User: The target is a bacterial helix-turn-helix protein: MRENLRKARKAVGLTQQAMADKLGISLRYYQQIEAGDRTGDFTLWDTLEDITGIHQRILRDQENNRL
The starting antibody Fv, numbered sequentially along each chain, is: VH: QVQLVESGPGLVQPSQSLSITCTVSGFSLTNYEDHWVRQSPGKGLEWLGVIEDNGVTWYNAAFISRLSITKDNSKSQVFFKMNSLQPNDTAVYYCDRRDTRSYAEQYWGQGTLVTVSA VL: DVLMTQSPLSLPVSLGDQASISCRSSQTLVDDDGNNYLEWYLQKPGQSPKLLIYKASNRAYGVPDRFSGSGSGTDFTLKISRVEAEDLGVYYCFQAFGSSITFGGGTKLEIK

A model of the two together, with the target as the first chain:
């Protein structure tokens, strides 16, 4: 899970759908990025940094979510 | 009016590959995804995979080792390929286009029956 | 994988009856914005599946108001207030939350 990304998105008042729209990607692809199931490309992370104002290294950081 | 038509071989021999083409007409939206779903007589509906308008793919884990979805935007076609077919792969195969901005807007082909001989 | 369990497997009804179909997921389908990524489909004999309900409770375009969806998280219900002959067929629930996509096993709505 990318908890820092989730928090940063919520801090700017965006739903997952609204963020996906701004990124020009599907909701499912964005959800996979936020869940940590996909890596994405540099353009995606540059855009996320621009939207949130948070360094992409912080946004990409993943929590271990073990069941 | 959006229309999807699946075109496939009908009959396939065991261990052979399956290729199906989904031809899409009447569509002009920029945010969509194309799903592949099959239905066998005893199992109901199974989701197989998806390709997004930008070419990103994602597959059901049970099929990922033998499934490939590609497309040619210039022809408005989506290509489904599955390797190493066995008799339990006999099913009706559907393509299904979804607008990713409107959850209520979906377009299904009529499906194509693929029979894998015993 | 997210397992989708429907009950009952077969639901015999008389025309005009209320029908209720249950779907349970092995994992939550609600996101942190409160959206439940659960859909209901009807497949009539010889036809492709037709979307009835999206996001657990919203009727798709052209779907009669006798269809309603409810539930959240892991437990979902489709109700038909007055069954008509055109409602007969197999109903499927479907989830598309995260990276896993699965259908339920189906519920056949049929005349007693």

Reply: All structures and binding effects discussed here are computed predictions, not measurements.

User: The starting design is the template, and it has no reliable pose, so VL Asp32 in CDR-L1 has no assignable contacts. Classify D32N as affinity-enhancing, affinity-reducing or neutral.

Reply: Affinity-reducing, by prediction. The mutation removes a negative charge, but the pose stays uncertain, so contacts cannot explain the drop.

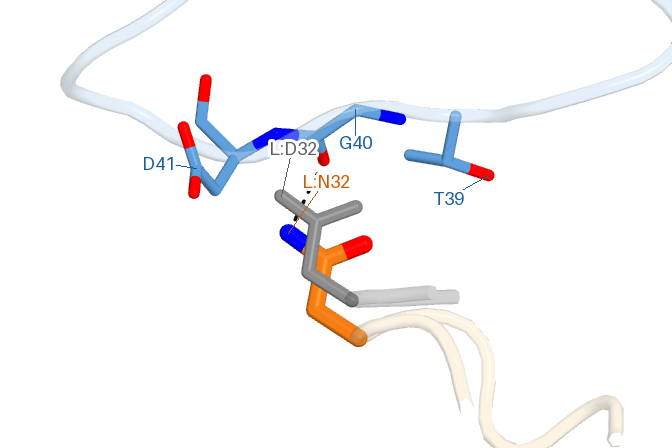
VL D32N near target Thr39, Gly40 and Asp41, with the old binder overlaid on the new pose, the old side chain gray, the new one orange and target residues blue. These views use one predicted model apiece and draw its polar contacts as dashes; the discussion ignores those that don't recur across predictions.

User: What's the binding outcome of VH R101S in CDR-H3, with VL D31N in CDR-L1 and F97V in CDR-L3? None has known contacts.

Reply: A predicted reduction. Two charges and a ring are gone, but there is still no dependable pose to show which matters.

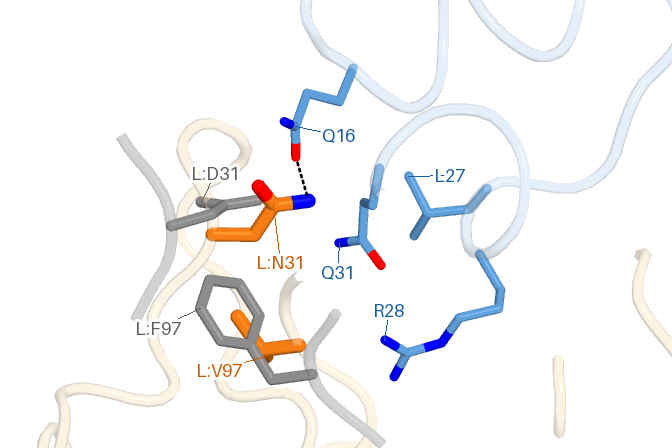
VL D31N and F97V near target Gln16, Leu27, Arg28 and Gln31.

User: Take VH E33W, W58H and R101H, one in each VH CDR, again without known contacts. Which binds more tightly, candidate or template?

Reply: The template is predicted to. The candidate's placement is also unresolved, leaving the cause open.

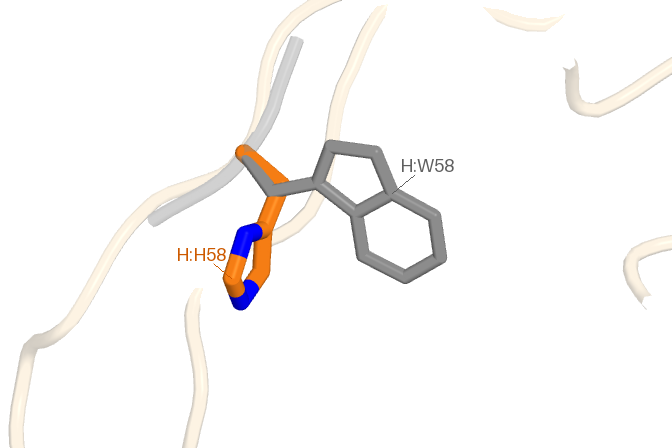
VH W58H, with the old binder overlaid on the new pose and no target residue close enough to draw.

User: VL Phe97 has no established partner. Does F97L make this a better binder?

Reply: No, it's predicted to be about the same. One hydrophobic side chain replaces another, the pose remains unsettled, and the template stays.

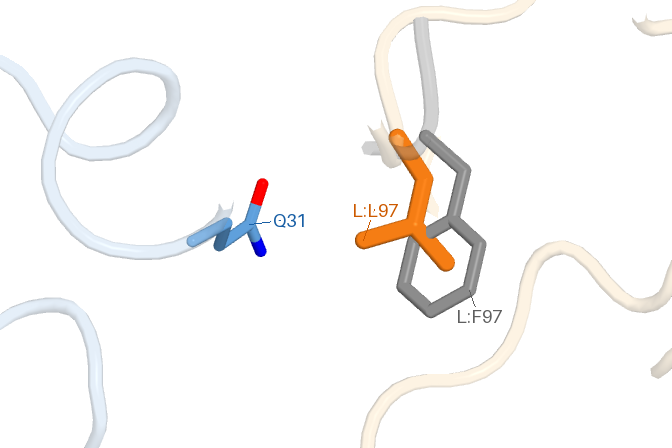
VL F97L near target Gln31.

User: Is VH N31R in CDR-H1 with E52D in CDR-H2 expected to enhance or reduce affinity? Neither position has defined contacts.

Reply: It's expected to enhance it, and this becomes the template. A credible pose appears, with VH Arg31 against target Ile25 and VH Asp52 hydrogen-bonding to target Ser26. Arginine's long chain and aspartate's shorter reach may suit this target loop, though their contributions can't be separated.

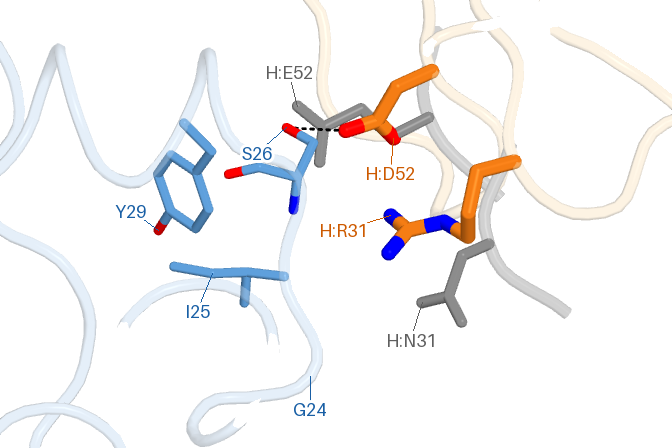
VH N31R and E52D near target Gly24, Ile25, Ser26 and Tyr29.

User: VL Asp31 only grazes target Gln16 and Gln31. VL Asp32 forms salt bridges with target Arg6, Arg9 and Lys10, though it lies near the like-charged Glu34. How would you classify D31Y plus D32A?

Reply: Strongly affinity-reducing in the prediction, with no reliable pose left. Alanine cannot pair with that basic helical patch, a likely cause, although the tyrosine may contribute.

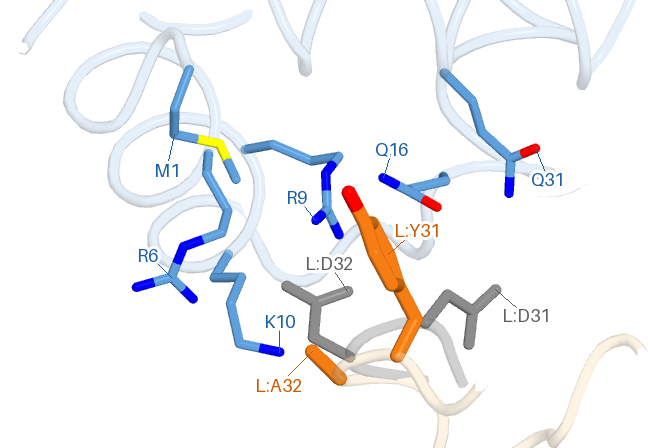
VL D31Y and D32A overlaid on the earlier pose, near target Arg6, Arg9, Lys10, Gln16 and Gln31.

User: VH Arg31 rests against target Ile25, while VH Gln106 in CDR-H3 makes no lasting contact. What's the outcome of R31N with Q106S?

Reply: A reduction in predicted binding, and the pose becomes uncertain. Asparagine may be too short to replace arginine's packing, but Q106S could also play a part.

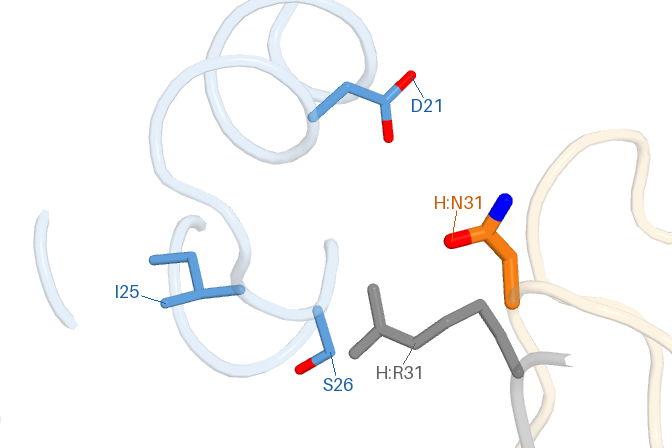
VH R31N near target Asp21, Ile25 and Ser26.

User: VH Glu33 packs and forms a salt bridge with target Arg28, and VH Trp58 lies against target Gln32 and Arg38. Which binds more tightly, E33W plus W58L or the template?

Reply: The template, by a wide predicted margin. The candidate has no trustworthy pose. It gives up both a charge partner for Arg28 and the broad ring at VH 58, and either could matter.

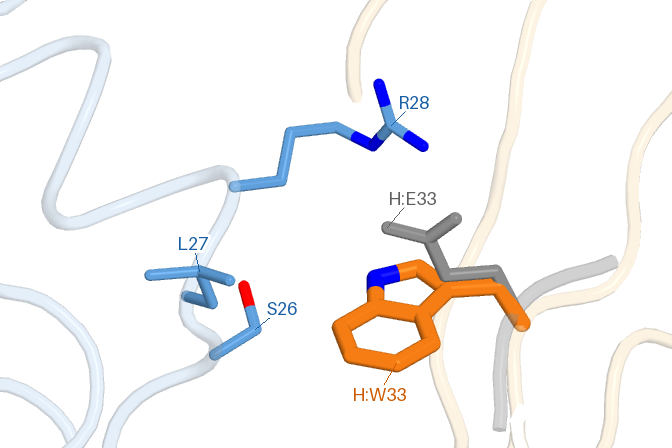
VH E33W overlaid on the earlier pose, near target Ser26, Leu27 and Arg28.

User: Does VL D32S alone, changing the partner of target Arg6, Arg9 and Lys10, make a better binder?

Reply: No, a much worse one by prediction, without a settled pose. Serine is small and polar but uncharged, so this single mutation suggests the patch needs the carboxylate.

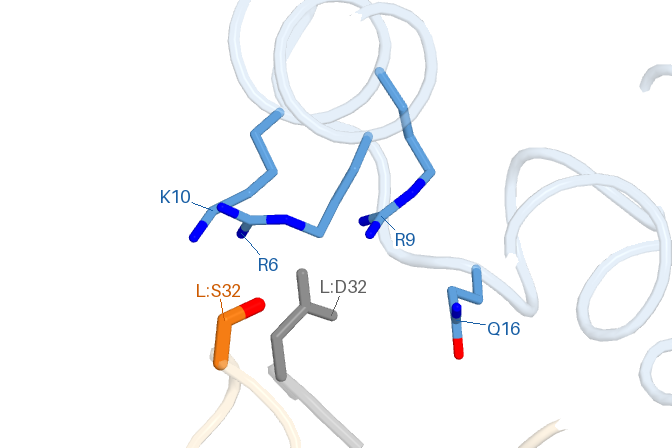
VL D32S near target Arg6, Arg9, Lys10 and Gln16.

User: VH Trp58 contacts target Gln32 and Arg38, VH Thr100 in CDR-H3 has no steady partner, and VL Ile101 in CDR-L3 touches target Arg28. Should VH W58Y and T100D with VL I101L enhance or reduce affinity?

Reply: They're expected to enhance it greatly, and all three enter the template. VH Tyr58 adds Arg28 to its contacts, VH Asp100 meets target Ser26, and VL Leu101 stays against Arg28.

Elsewhere, VH Arg101 gains packing with target Gln17, VH Tyr103 hydrogen-bonds to Arg28, and VL Asp31 to target Gln31. VH Glu33 loses its Arg28 packing, Tyr103 leaves target Leu27, and VH Asn54 loses its bond to target Gly24's backbone. A better fit around Arg28 may explain the gain, but no single mutation can be credited.

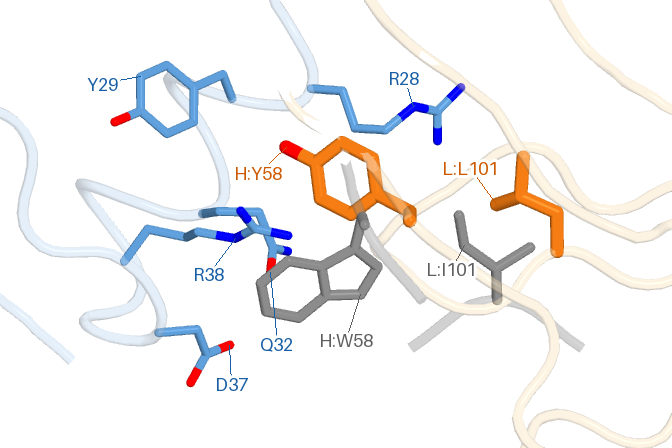
VH W58Y and VL I101L near target Arg28, Tyr29, Gln32 and Arg38.

User: VH Val56 in CDR-H2 touches target Tyr29, and VH Tyr58 lies against Arg28, Gln32 and Arg38. VH Arg101 contacts target Gln17, pairs with Asp21 and hydrogen-bonds to Ile25's backbone. Classify V56P, Y58D and R101Y together.

Reply: Strongly affinity-reducing, as modelled. VH Pro56 still touches Tyr29, VH Asp58 forms salt bridges with Arg28 and Arg38 and a hydrogen bond with Gln32, and VH Arg31 gains packing with target Gly24. However, VH Tyr101 only brushes Gln17 and Asp21. Arg28 loses hydrogen bonds to VH Tyr103 and the VL Ala96 backbone, and VH Asp52 loses its Ser26 packing. The new salt bridges apparently cannot offset these losses and the missing ring.

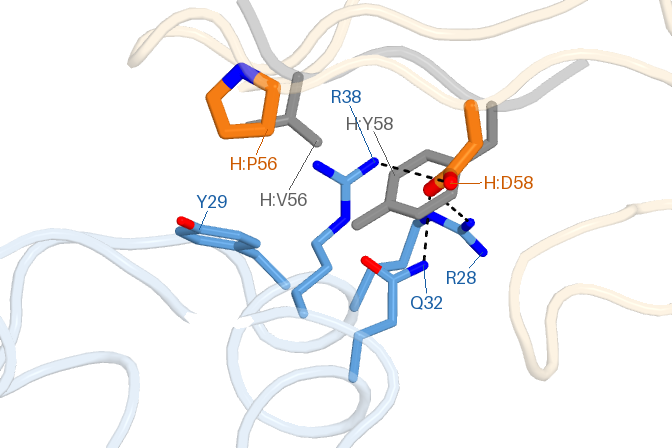
VH Y58D and V56P near target Arg28, Tyr29, Gln32 and Arg38.

User: VH Glu33 keeps its salt bridge to target Arg28. What's the binding outcome of E33K?

Reply: A large predicted reduction, with no dependable pose. Lysine removes the bridge and would put a positive charge beside the arginine, probably repelling it.

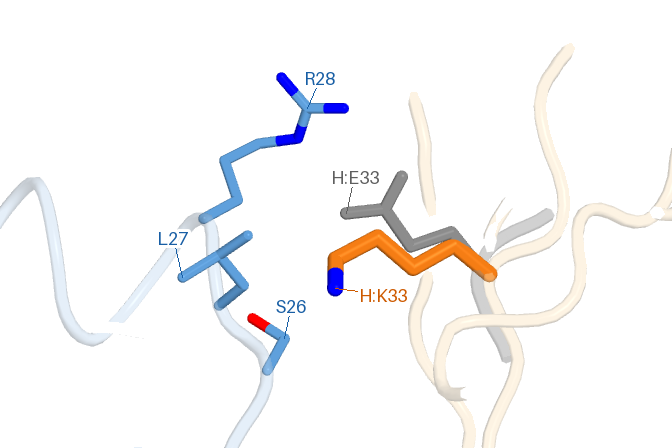
VH E33K overlaid on the earlier pose, near target Ser26, Leu27 and Arg28.

User: VH Glu33 pairs with target Arg28, VH Arg101 with Asp21, and VL Asp32 with Arg6, Arg9 and Lys10. Compare VH E33D and R101K plus VL D32E with the template: which binds more tightly?

Reply: The template is predicted to, by far, and the candidate's pose is unresolved. Every charge is preserved, so side-chain length and shape probably matter at one or more of these positions.

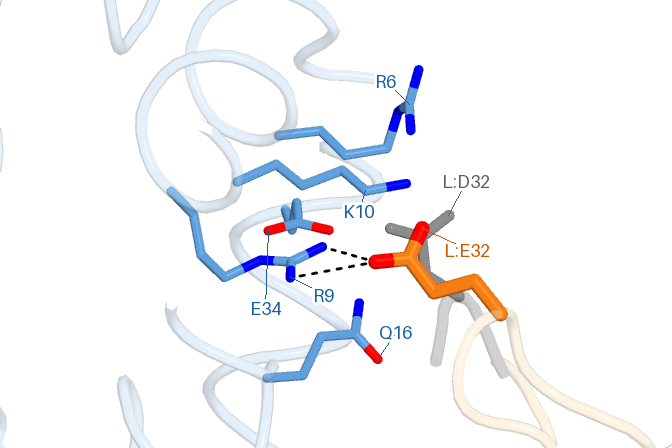
VL D32E near target Arg6, Arg9, Lys10, Gln16 and Glu34.

User: Besides its salt bridges, VL Asp32 packs against target Arg6. Does D32Y make a better binder?

Reply: No, a far worse one in the prediction, with no reliable placement. A ring can stack on arginine, but that seems no substitute for a compact negative charge here.

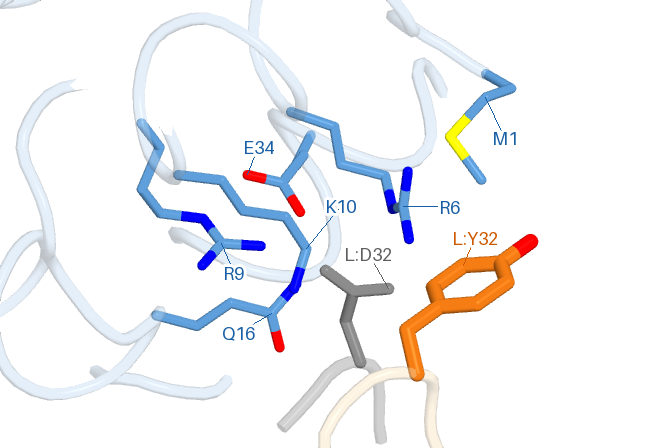
VL D32Y overlaid on the earlier pose, near target Arg6, Arg9, Lys10 and Glu34.

User: VH Arg31 touches target Ile25 and hydrogen-bonds to Gly24's backbone. In CDR-L3, the VL Gly98 backbone bonds to target Arg28. Is VH R31L with VL G98E expected to enhance or reduce affinity?

Reply: It's expected to reduce it sharply, and no convincing pose remains. Leucine's side chain cannot donate a hydrogen bond, and replacing glycine may crowd or reshape the loop holding Arg28. Either could be responsible.

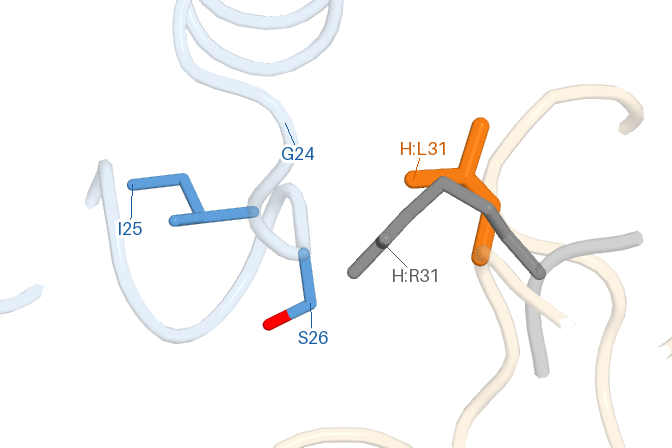
VH R31L near target Gly24, Ile25 and Ser26.

User: VH Tyr58 packs against target Arg28, Gln32 and Arg38. How would you classify Y58F?

Reply: Affinity-enhancing by prediction, so it joins the template. VH Phe58 keeps those contacts and adds target Tyr29. Only the hydroxyl is removed, suggesting that the ring does the work and fits more snugly without it.

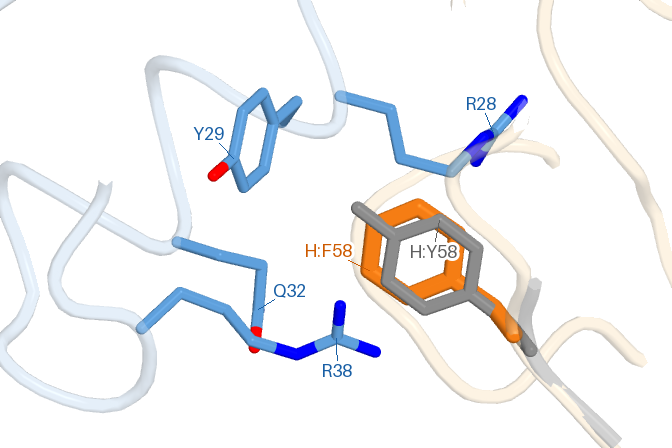
VH Y58F near target Arg28, Tyr29, Gln32 and Arg38.

User: Which design is best overall, and what does this target want?

Reply: The best carries VH N31R, E52D, W58F and T100D with VL I101L. It has a confident modelled interface and is predicted to bind far better than the start.

Its sequence is: VH: QVQLVESGPGLVQPSQSLSITCTVSGFSLTRYEDHWVRQSPGKGLEWLGVIDDNGVTFYNAAFISRLSITKDNSKSQVFFKMNSLQPNDTAVYYCDRRDDRSYAEQYWGQGTLVTVSA VL: DVLMTQSPLSLPVSLGDQASISCRSSQTLVDDDGNNYLEWYLQKPGQSPKLLIYKASNRAYGVPDRFSGSGSGTDFTLKISRVEAEDLGVYYCFQAFGSSLTFGGGTKLEIK

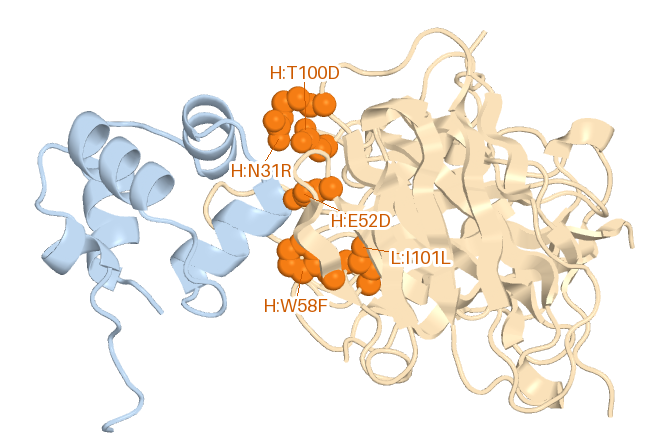
The whole final complex, with the target pale blue, the binder pale orange and side chains that differ from the start as orange spheres.

The predictions favor acids facing the target's basic residues. VL Asp32 meets Arg6, Arg9 and Lys10, with VL Asp33 also pairing with Arg9. Target Arg28 takes a salt bridge from VH Glu33, hydrogen bonds from VH Tyr103 and the VL Ala96 and Gly98 backbones, and packing from VL Leu101.

They also favor an aromatic ring at VH 58, with phenylalanine the best tried, against target Arg28, Tyr29, Gln32 and Arg38. VH Arg31 reaches target Gly24 and Ile25, VH Asp52 and Asp100 meet Ser26, and VH Arg101 pairs with Asp21, though these preferences rest on combined mutations.

The predictions argue most clearly against neutralizing VL Asp32 or reversing the charge at VH 33. More tentatively, they discourage dropping the ring at VH 58, replacing VH Arg31, VH Arg101 or VL Gly98, and treating side chains of the same charge as interchangeable.